# Fitting a minibinder to a tyrosine-rich helical surface

A surface rich in tyrosine poses a mixed chemical problem: each ring offers a flat face for nonpolar packing, yet ends in a hydroxyl that needs water or a hydrogen-bond partner. Here that surface belongs to an Ariadne domain-containing protein from Acariformes mites, possibly a single domain of it, and the binder is a 71-residue minibinder.

Target: MNAREALKKYLFYYERWENHARSLRLEAQTLEQIKTRIHEKVMSNKGTWIDWQYLLDAASLLAKCRYTLQYTYPYAYYMESSRKQLFEYQQAQLEAEIENLSWKIERAETTDRGELENQMDIAEKRRSTLLKDFLSS

Starting binder: QSKKAAKIVKKVVKKILKSLDGLSPFSDESEYPEVPVDIVEETIDDSEDEDDKEVLIIFLFFFIFFPKLKQ

In silico complex, binder last:
Amino acid sequence: MNAREALKKYLFYYERWENHARSLRLEAQTLEQIKTRIHEKVMSNKGTWIDWQYLLDAASLLAKCRYTLQYTYPYAYYMESSRKQLFEYQQAQLEAEIENLSWKIERAETTDRGELENQMDIAEKRRSTLLKDFLSS
Amino acid sequence: QSKKAAKIVKKVVKKILKSLDGLSPFSDESEYPEVPVDIVEETIDDSEDEDDKEVLIIFLFFFIFFPKLKQ
Repeated sequence: MNAREALKKYLFYYERWENHARSLRLEAQTLEQIKTRIHEKVMSNKGTWIDWQYLLDAASLLAKCRYTLQYTYPYAYYMESSRKQLFEYQQAQLEAEIENLSWKIERAETTDRGELENQMDIAEKRRSTLLKDFLSS
Repeated sequence: QSKKAAKIVKKVVKKILKSLDGLSPFSDESEYPEVPVDIVEETIDDSEDEDDKEVLIIFLFFFIFFPKLKQ
């Protein structure tokens, strides 16, 4: 592999790693906004903290999914090309579910709880599938 | 790139991801995610092959440290 091809390969995986790192940093701010909204709902007698805990669980799962996916990109850099296509398909599936989960969390005020929890289940299943494929490779 | 490099990088990534199940990776960090240097150093220390240690150092350089240099 010549130097130009090596740099292009590095940038492909680095940009993906960096995008999730930036998203994690930004979503820490969203977590603080979620805590503020929960506090307001509890203070206005719109449930107890336990009633709104699922939003914190959703934010925690989102971060876990991003962190899992983020570190598979350095591995994919070194991965044999024969297995790479399936692995990257699973990365793409998880990324799509991450973005959908992120979108629903940002709009939690108008997102049905059941809809959000269903997306959490889907995202966790994709994360587990990617992780199992990673561990078996 | 060698198949050996993929194997040792997988070992370090596996340790990083397993540590995730026991920790909250987004706890009050508003900066870039912390690099799990202790996990990588443990893997380096456990390695008996000098080539494996070199791959792990390059892994740290390319994906964890090198992006901060913007090169």

Every structure and binding change below is a computational prediction, not an experimental observation. Substitutions are always in the binder, and the residues they touch are the target's. Each round modifies the running best, and its substitutions are carried forward only if the variant outranks that design.

## Along the binder's first and third helices

Round 1 makes K3->R/A6->R/P25->V. In helix 1, K3 rests against target E80 and A6 against Y78, while loop residue P25 grazes Y67. Swap these in and the design ends up a weaker predicted binder. No reliable pose emerges. Arginine may be too large for alanine's place beside Y78, but the three effects cannot be separated.

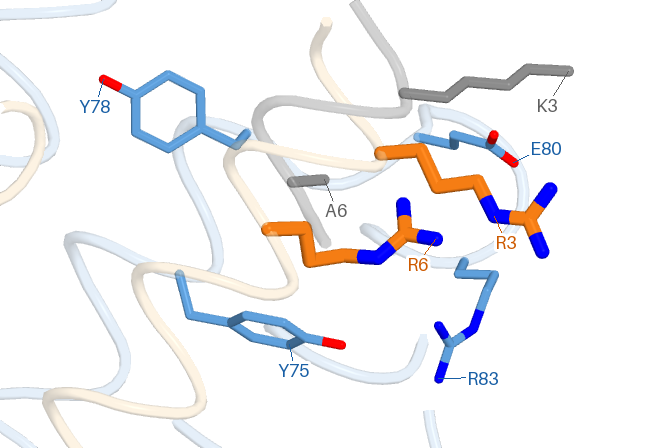
A6->R and K3->R near target Y75, Y78, E80 and R83, with old side chains gray, new ones orange and target residues blue. In every panel, a dashed line is a polar contact in that particular model; the description keeps to bonds found in a majority of the models.

Round 2 tries F62->M in helix 3, where F62 lies against target Y10 and hydrogen-bonds to it through the backbone. If this substitution is made, the binder is expected to bind worse. Its placement becomes uncertain. Methionine is still nonpolar, so the flat, rigid ring is probably what matters.

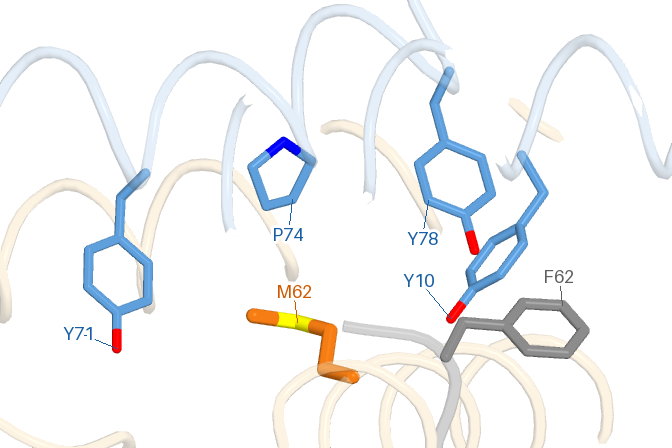
F62->M laid onto the earlier pose, with target Y10, Y71, P74 and Y78.

Round 3 pairs L20->E/E29->R. L20, in helix 1, packs against target K64 and Y67, and loop residue E29 just brushes A28. The predicted verdict is detrimental, and the complex is poorly defined. Glutamate might seem a partner for K64, but burying a charge against Y67 could cost more than it returns. The charge reversal at 29 may also contribute.

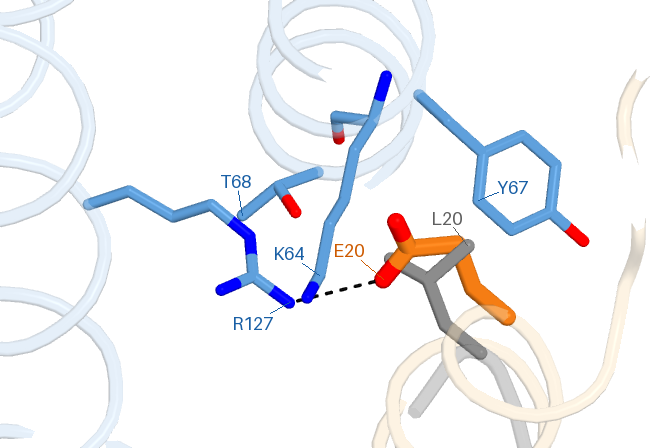
L20->E with target K64, Y67, T68 and R127.

Round 4 introduces A6->L/F63->W, where A6 meets target Y78 and helix 3's F63 meets Y13 and P74. With these in the binder, modelled binding weakens. There is no dependable pose to inspect. Both side chains grow, so crowding at either site is plausible.

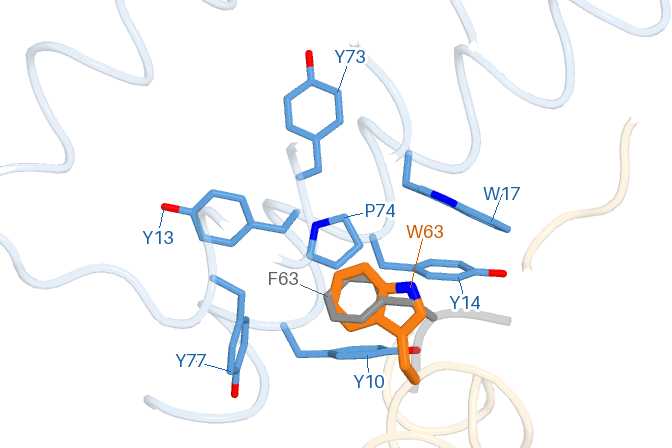
F63->W among target Y10, Y13, Y14, W17, Y73, P74 and Y77.

Round 5 changes that same contact with target Y13 and P74 on its own, through F63->H. The result is a weaker predicted binder, without a settled position on the target. Histidine keeps a ring but adds polar nitrogens, suggesting that this spot values nonpolar character more than aromaticity.

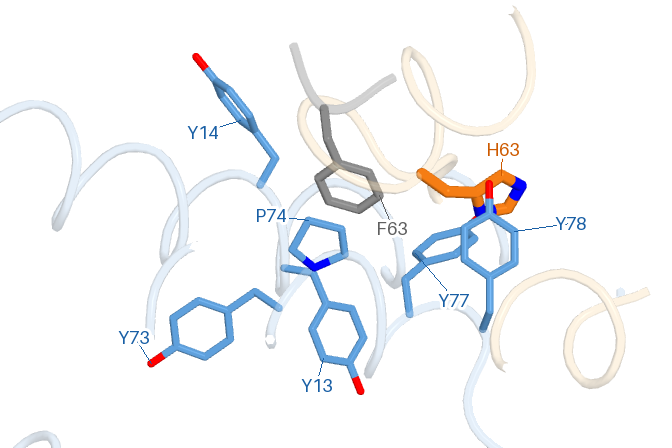
F63->H laid onto the earlier pose, with target Y13, Y14, Y73, P74, Y77 and Y78.

Round 6 tests K14->I in helix 1, where the lysine lies against target L135. The binder is predicted to bind worse, and its pose is unclear. Isoleucine looks a natural neighbor for leucine, but it may lack the reach and polar tip suited to the target's chain end.

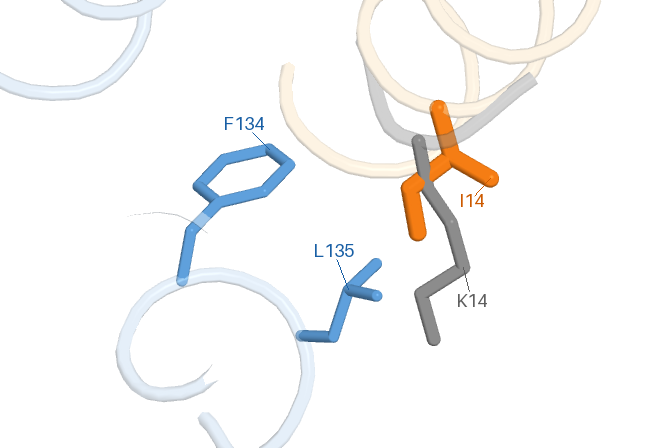
K14->I beside target F134 and L135.

## Helix 2 and the contacts around Y71 and Y78

Round 7 makes P36->A in helix 2, where the proline only skims target Y67 and Y71. The predicted verdict is beneficial, and this becomes the running best. A36 packs against Y71. Elsewhere, binder D21 gains a salt bridge to target R127 and F63 reaches Y10, while binder K10 lets go of L135 and F66 of Y10. Alanine restores the backbone NH that proline lacks, which may steady the helix and let it seat better.

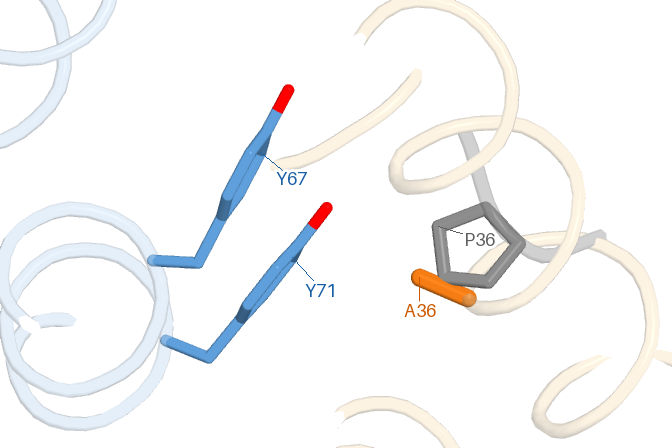
P36->A with target Y67 and Y71.

Round 8 tries V13->Q, at a helix 1 position lying against target Y71 and F134. Introduce it and computed binding weakens sharply. No trustworthy pose remains. A longer side chain ending in a polar amide probably fits badly among these rings.

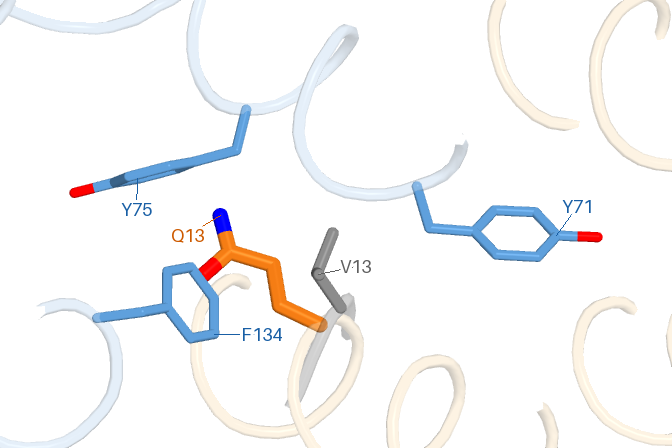
V13->Q laid onto the earlier pose, with target Y71, Y75 and F134.

Round 9 makes F59->H, where helix 3 covers target P74. This swap gives a weaker predicted binder, whose docking is uncertain. Proline rings pack well against aromatic faces, and the smaller, more polar histidine likely makes a poorer cover.

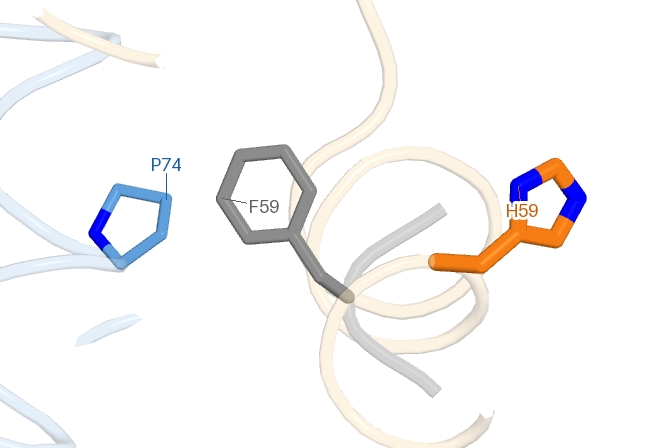
F59->H laid onto the earlier pose, beside target P74.

Round 10 combines D21->W/V55->R. D21, in helix 1, holds the salt bridge to target R127, and V55, in helix 3, lightly touches Y78. If both are made, the binder is expected to bind far worse. The model cannot place it convincingly. Tryptophan cannot keep the salt bridge, though a bulky charge near Y78 could be equally responsible.

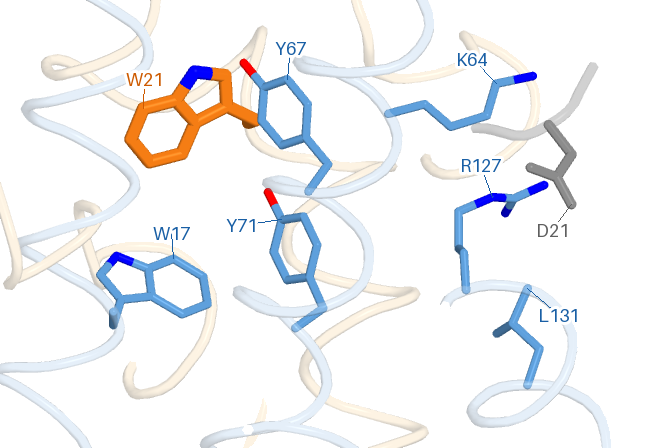
D21->W laid onto the earlier pose, with target W17, K64, Y67, Y71, R127 and L131.

Round 11 makes A5->L/F26->I/P67->S. A5, in helix 1, sits against target Y78; in the loops, F26 now barely reaches L56, and P67 rests on Y14 and W17. The predicted verdict is strongly detrimental, with no clear pose. Serine gives up proline's rigidity and nonpolar surface, and leucine may crowd Y78, but no single cause is isolated.

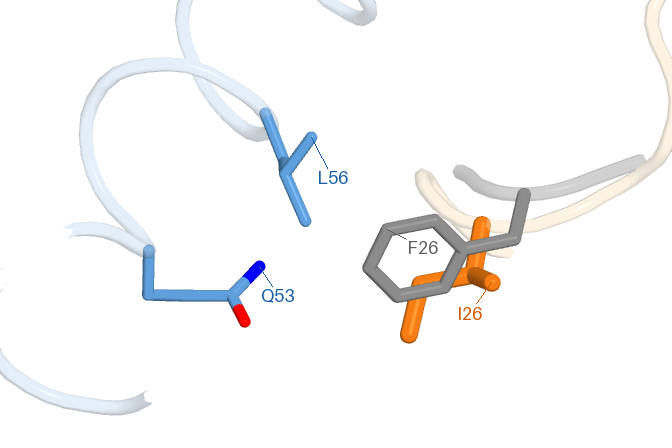
F26->I near target Q53 and L56.

Round 12 pairs A5->I/F59->M, changing the contacts with target Y78 and P74 respectively. With these introduced, predicted binding falls steeply and the arrangement is unresolved. The result echoes earlier rounds that enlarge A5 or replace F59, and either could account for it.

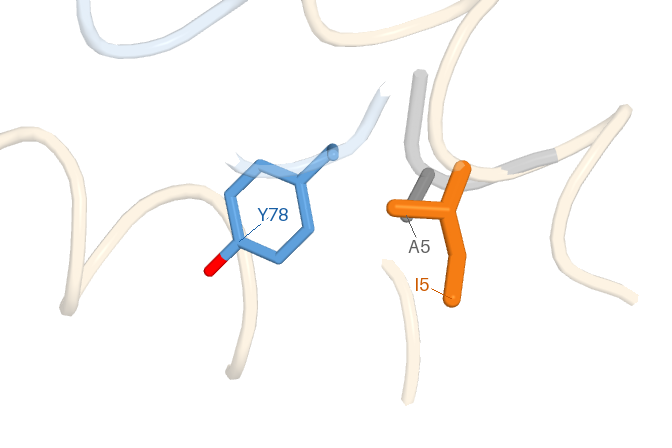
A5->I beside target Y78.

## The stretch from Y67 to Y78 and its flanks

Round 13 makes V13->T/L20->F in helix 1. V13 touches target Y71 and F134, and L20 now touches Y71. Swap these in and the design ends up a much stronger predicted binder, the new running best. T13 lies against Y75 and F134, while F20 spans Y67 and Y71. Binder K14 gains hydrogen bonds to the backbone of L135 and S137, and K18 meets L135, although K10 loses its bond to the F134 backbone. Threonine, unlike glutamine, keeps valine's compact shape, and phenylalanine offers the tyrosines a broader face. Both are plausible contributors, and neither is tested alone.

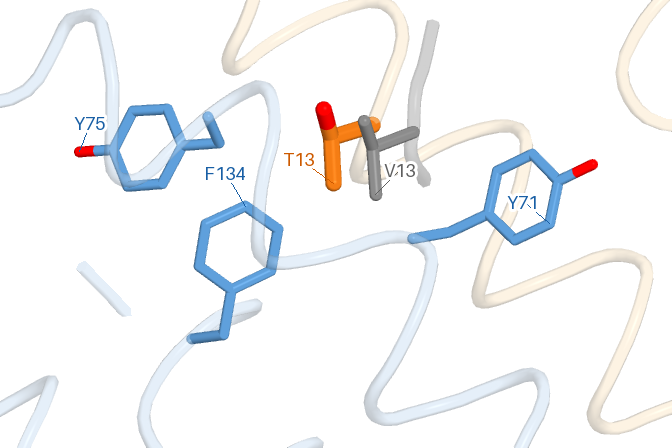
V13->T with target Y71, Y75 and F134.

Round 14 combines V9->A/Y32->R/F63->I, one in each helix. V9 packs against target Y75 and Y78, and Y32 against K64 and Y67. F63 touches Y10, Y13, W17 and P74, with a backbone hydrogen bond to W17. If these are made, the binder is expected to bind better, so all three are carried forward. The pose shifts: A9 keeps both tyrosines, R32 keeps Y67, and I63 meets W17 and Y71. Binder K10 and T13 reach L135 and K3 reaches E80, while A5 and A6 leave Y78 and K10 leaves F134. Smaller nonpolar side chains may permit this reseating, but the credit belongs to the set.

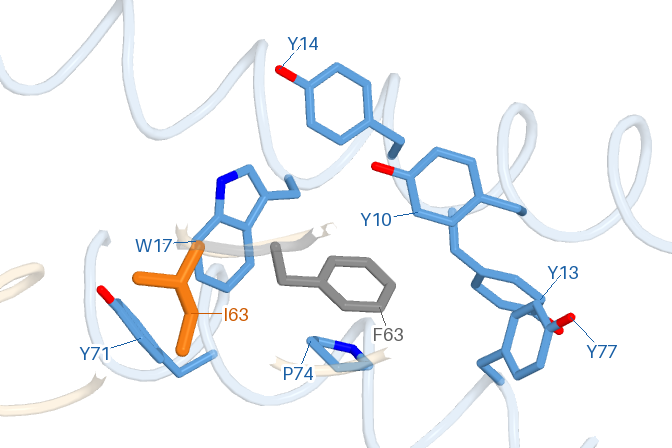
F63->I among target Y10, Y13, Y14, W17, Y71, P74 and Y77.

Round 15 makes K10->R/T13->I/F61->G. Binder K10 and T13 both touch target Y75 and L135, and K10 also hydrogen-bonds to the backbone of S136 and S137, close to the like-charged R83. F61, in helix 3, packs against target Y10 and bonds to it through the backbone. The predicted verdict is strongly detrimental. R10, still near R83, bonds to the F134 backbone instead. I13 touches Y71, P74, Y75 and F134, and G61 keeps only the backbone bond. Binder A5, A6 and V55 gain contacts with Y78, while I58 loses Y78 and I63 loses Y71. The new contacts evidently do not compensate. Glycine removes a ring and may loosen helix 3, and the larger residues at 10 and 13 may displace helix 1.

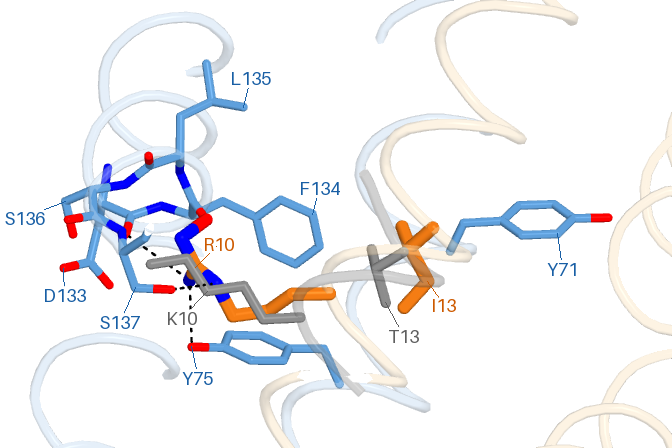
K10->R and T13->I with target Y71, Y75, D133, F134, L135, S136 and S137.

Round 16 makes F26->E/I58->M/F59->I. Loop residue F26 now nestles against target L31, A59 and S60; in helix 3, I58 touches Y78, and F59 touches P74 and Y78. With these introduced, modelled binding weakens. E26 makes no lasting contact, I59 keeps only P74, and F61 loses its backbone bond to target Y10, although M58 extends to Y10 and Y77 and binder L17 gains Y67. A carboxylate likely suits the largely nonpolar patch poorly, and losing the ring at 59 may add to the cost.

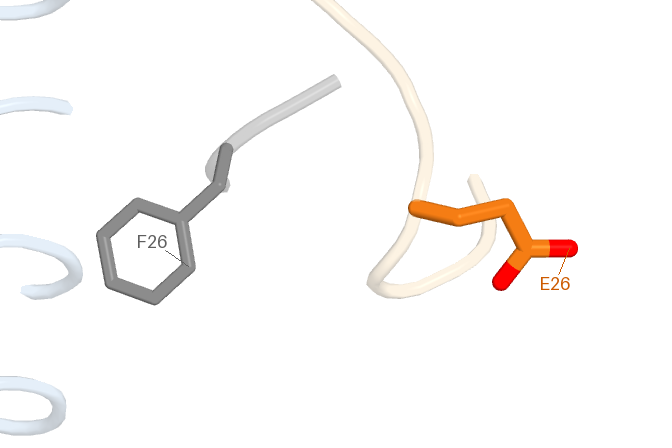
F26->E with the old binder laid onto the new pose and no target residue close enough to draw.

## What the site asks of a binder

The best design overall comes from round 14 and carries V9->A/V13->T/L20->F/Y32->R/P36->A/F63->I. It is predicted to bind far better than the start, with a confidently modelled interface.

Final binder: QSKKAAKIAKKVTKKILKSFDGLSPFSDESERPEVAVDIVEETIDDSEDEDDKEVLIIFLFFIIFFPKLKQ

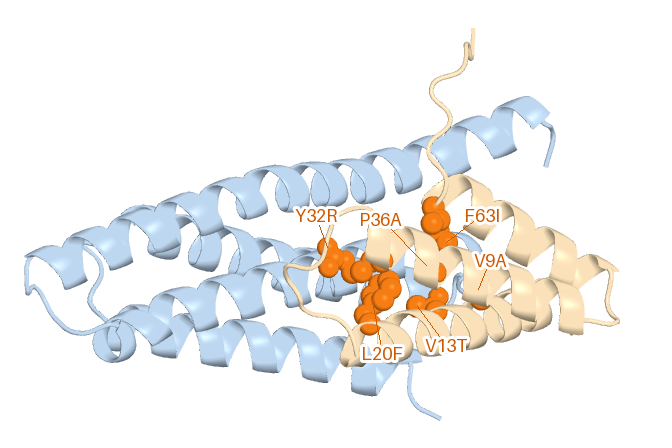
The final complex, with the target pale blue, the binder pale orange and side chains that differ from the start as orange spheres.

The predictions favor aromatic cover for the target's rings and nonpolar patches. Binder F20 spans Y67 and Y71, F59 covers P74 and Y78, F61 lies on Y10, F62 sits among Y10, Y13, Y14, W17, P74 and Y77, and F26 fills the patch by L31. Position 63 appears to need a moderately sized nonpolar side chain, and isoleucine serves.

They also favor compact residues where the helices approach the tyrosines: alanine at binder 36 against Y71, and alanine at 9 and threonine at 13 against Y75. Lysines at binder 10 and 14 suit the target's chain end, offering both packing against L135 and hydrogen bonds to the backbone.

The changes to avoid are histidine at 59 or 63, methionine at 62, glutamine at 13 and isoleucine at 14, each unfavorable on its own. On weaker evidence from combined substitutions, the predictions also disfavor bulk at 5 and 6, acidic residues at 20 and 26, and glycine at 61.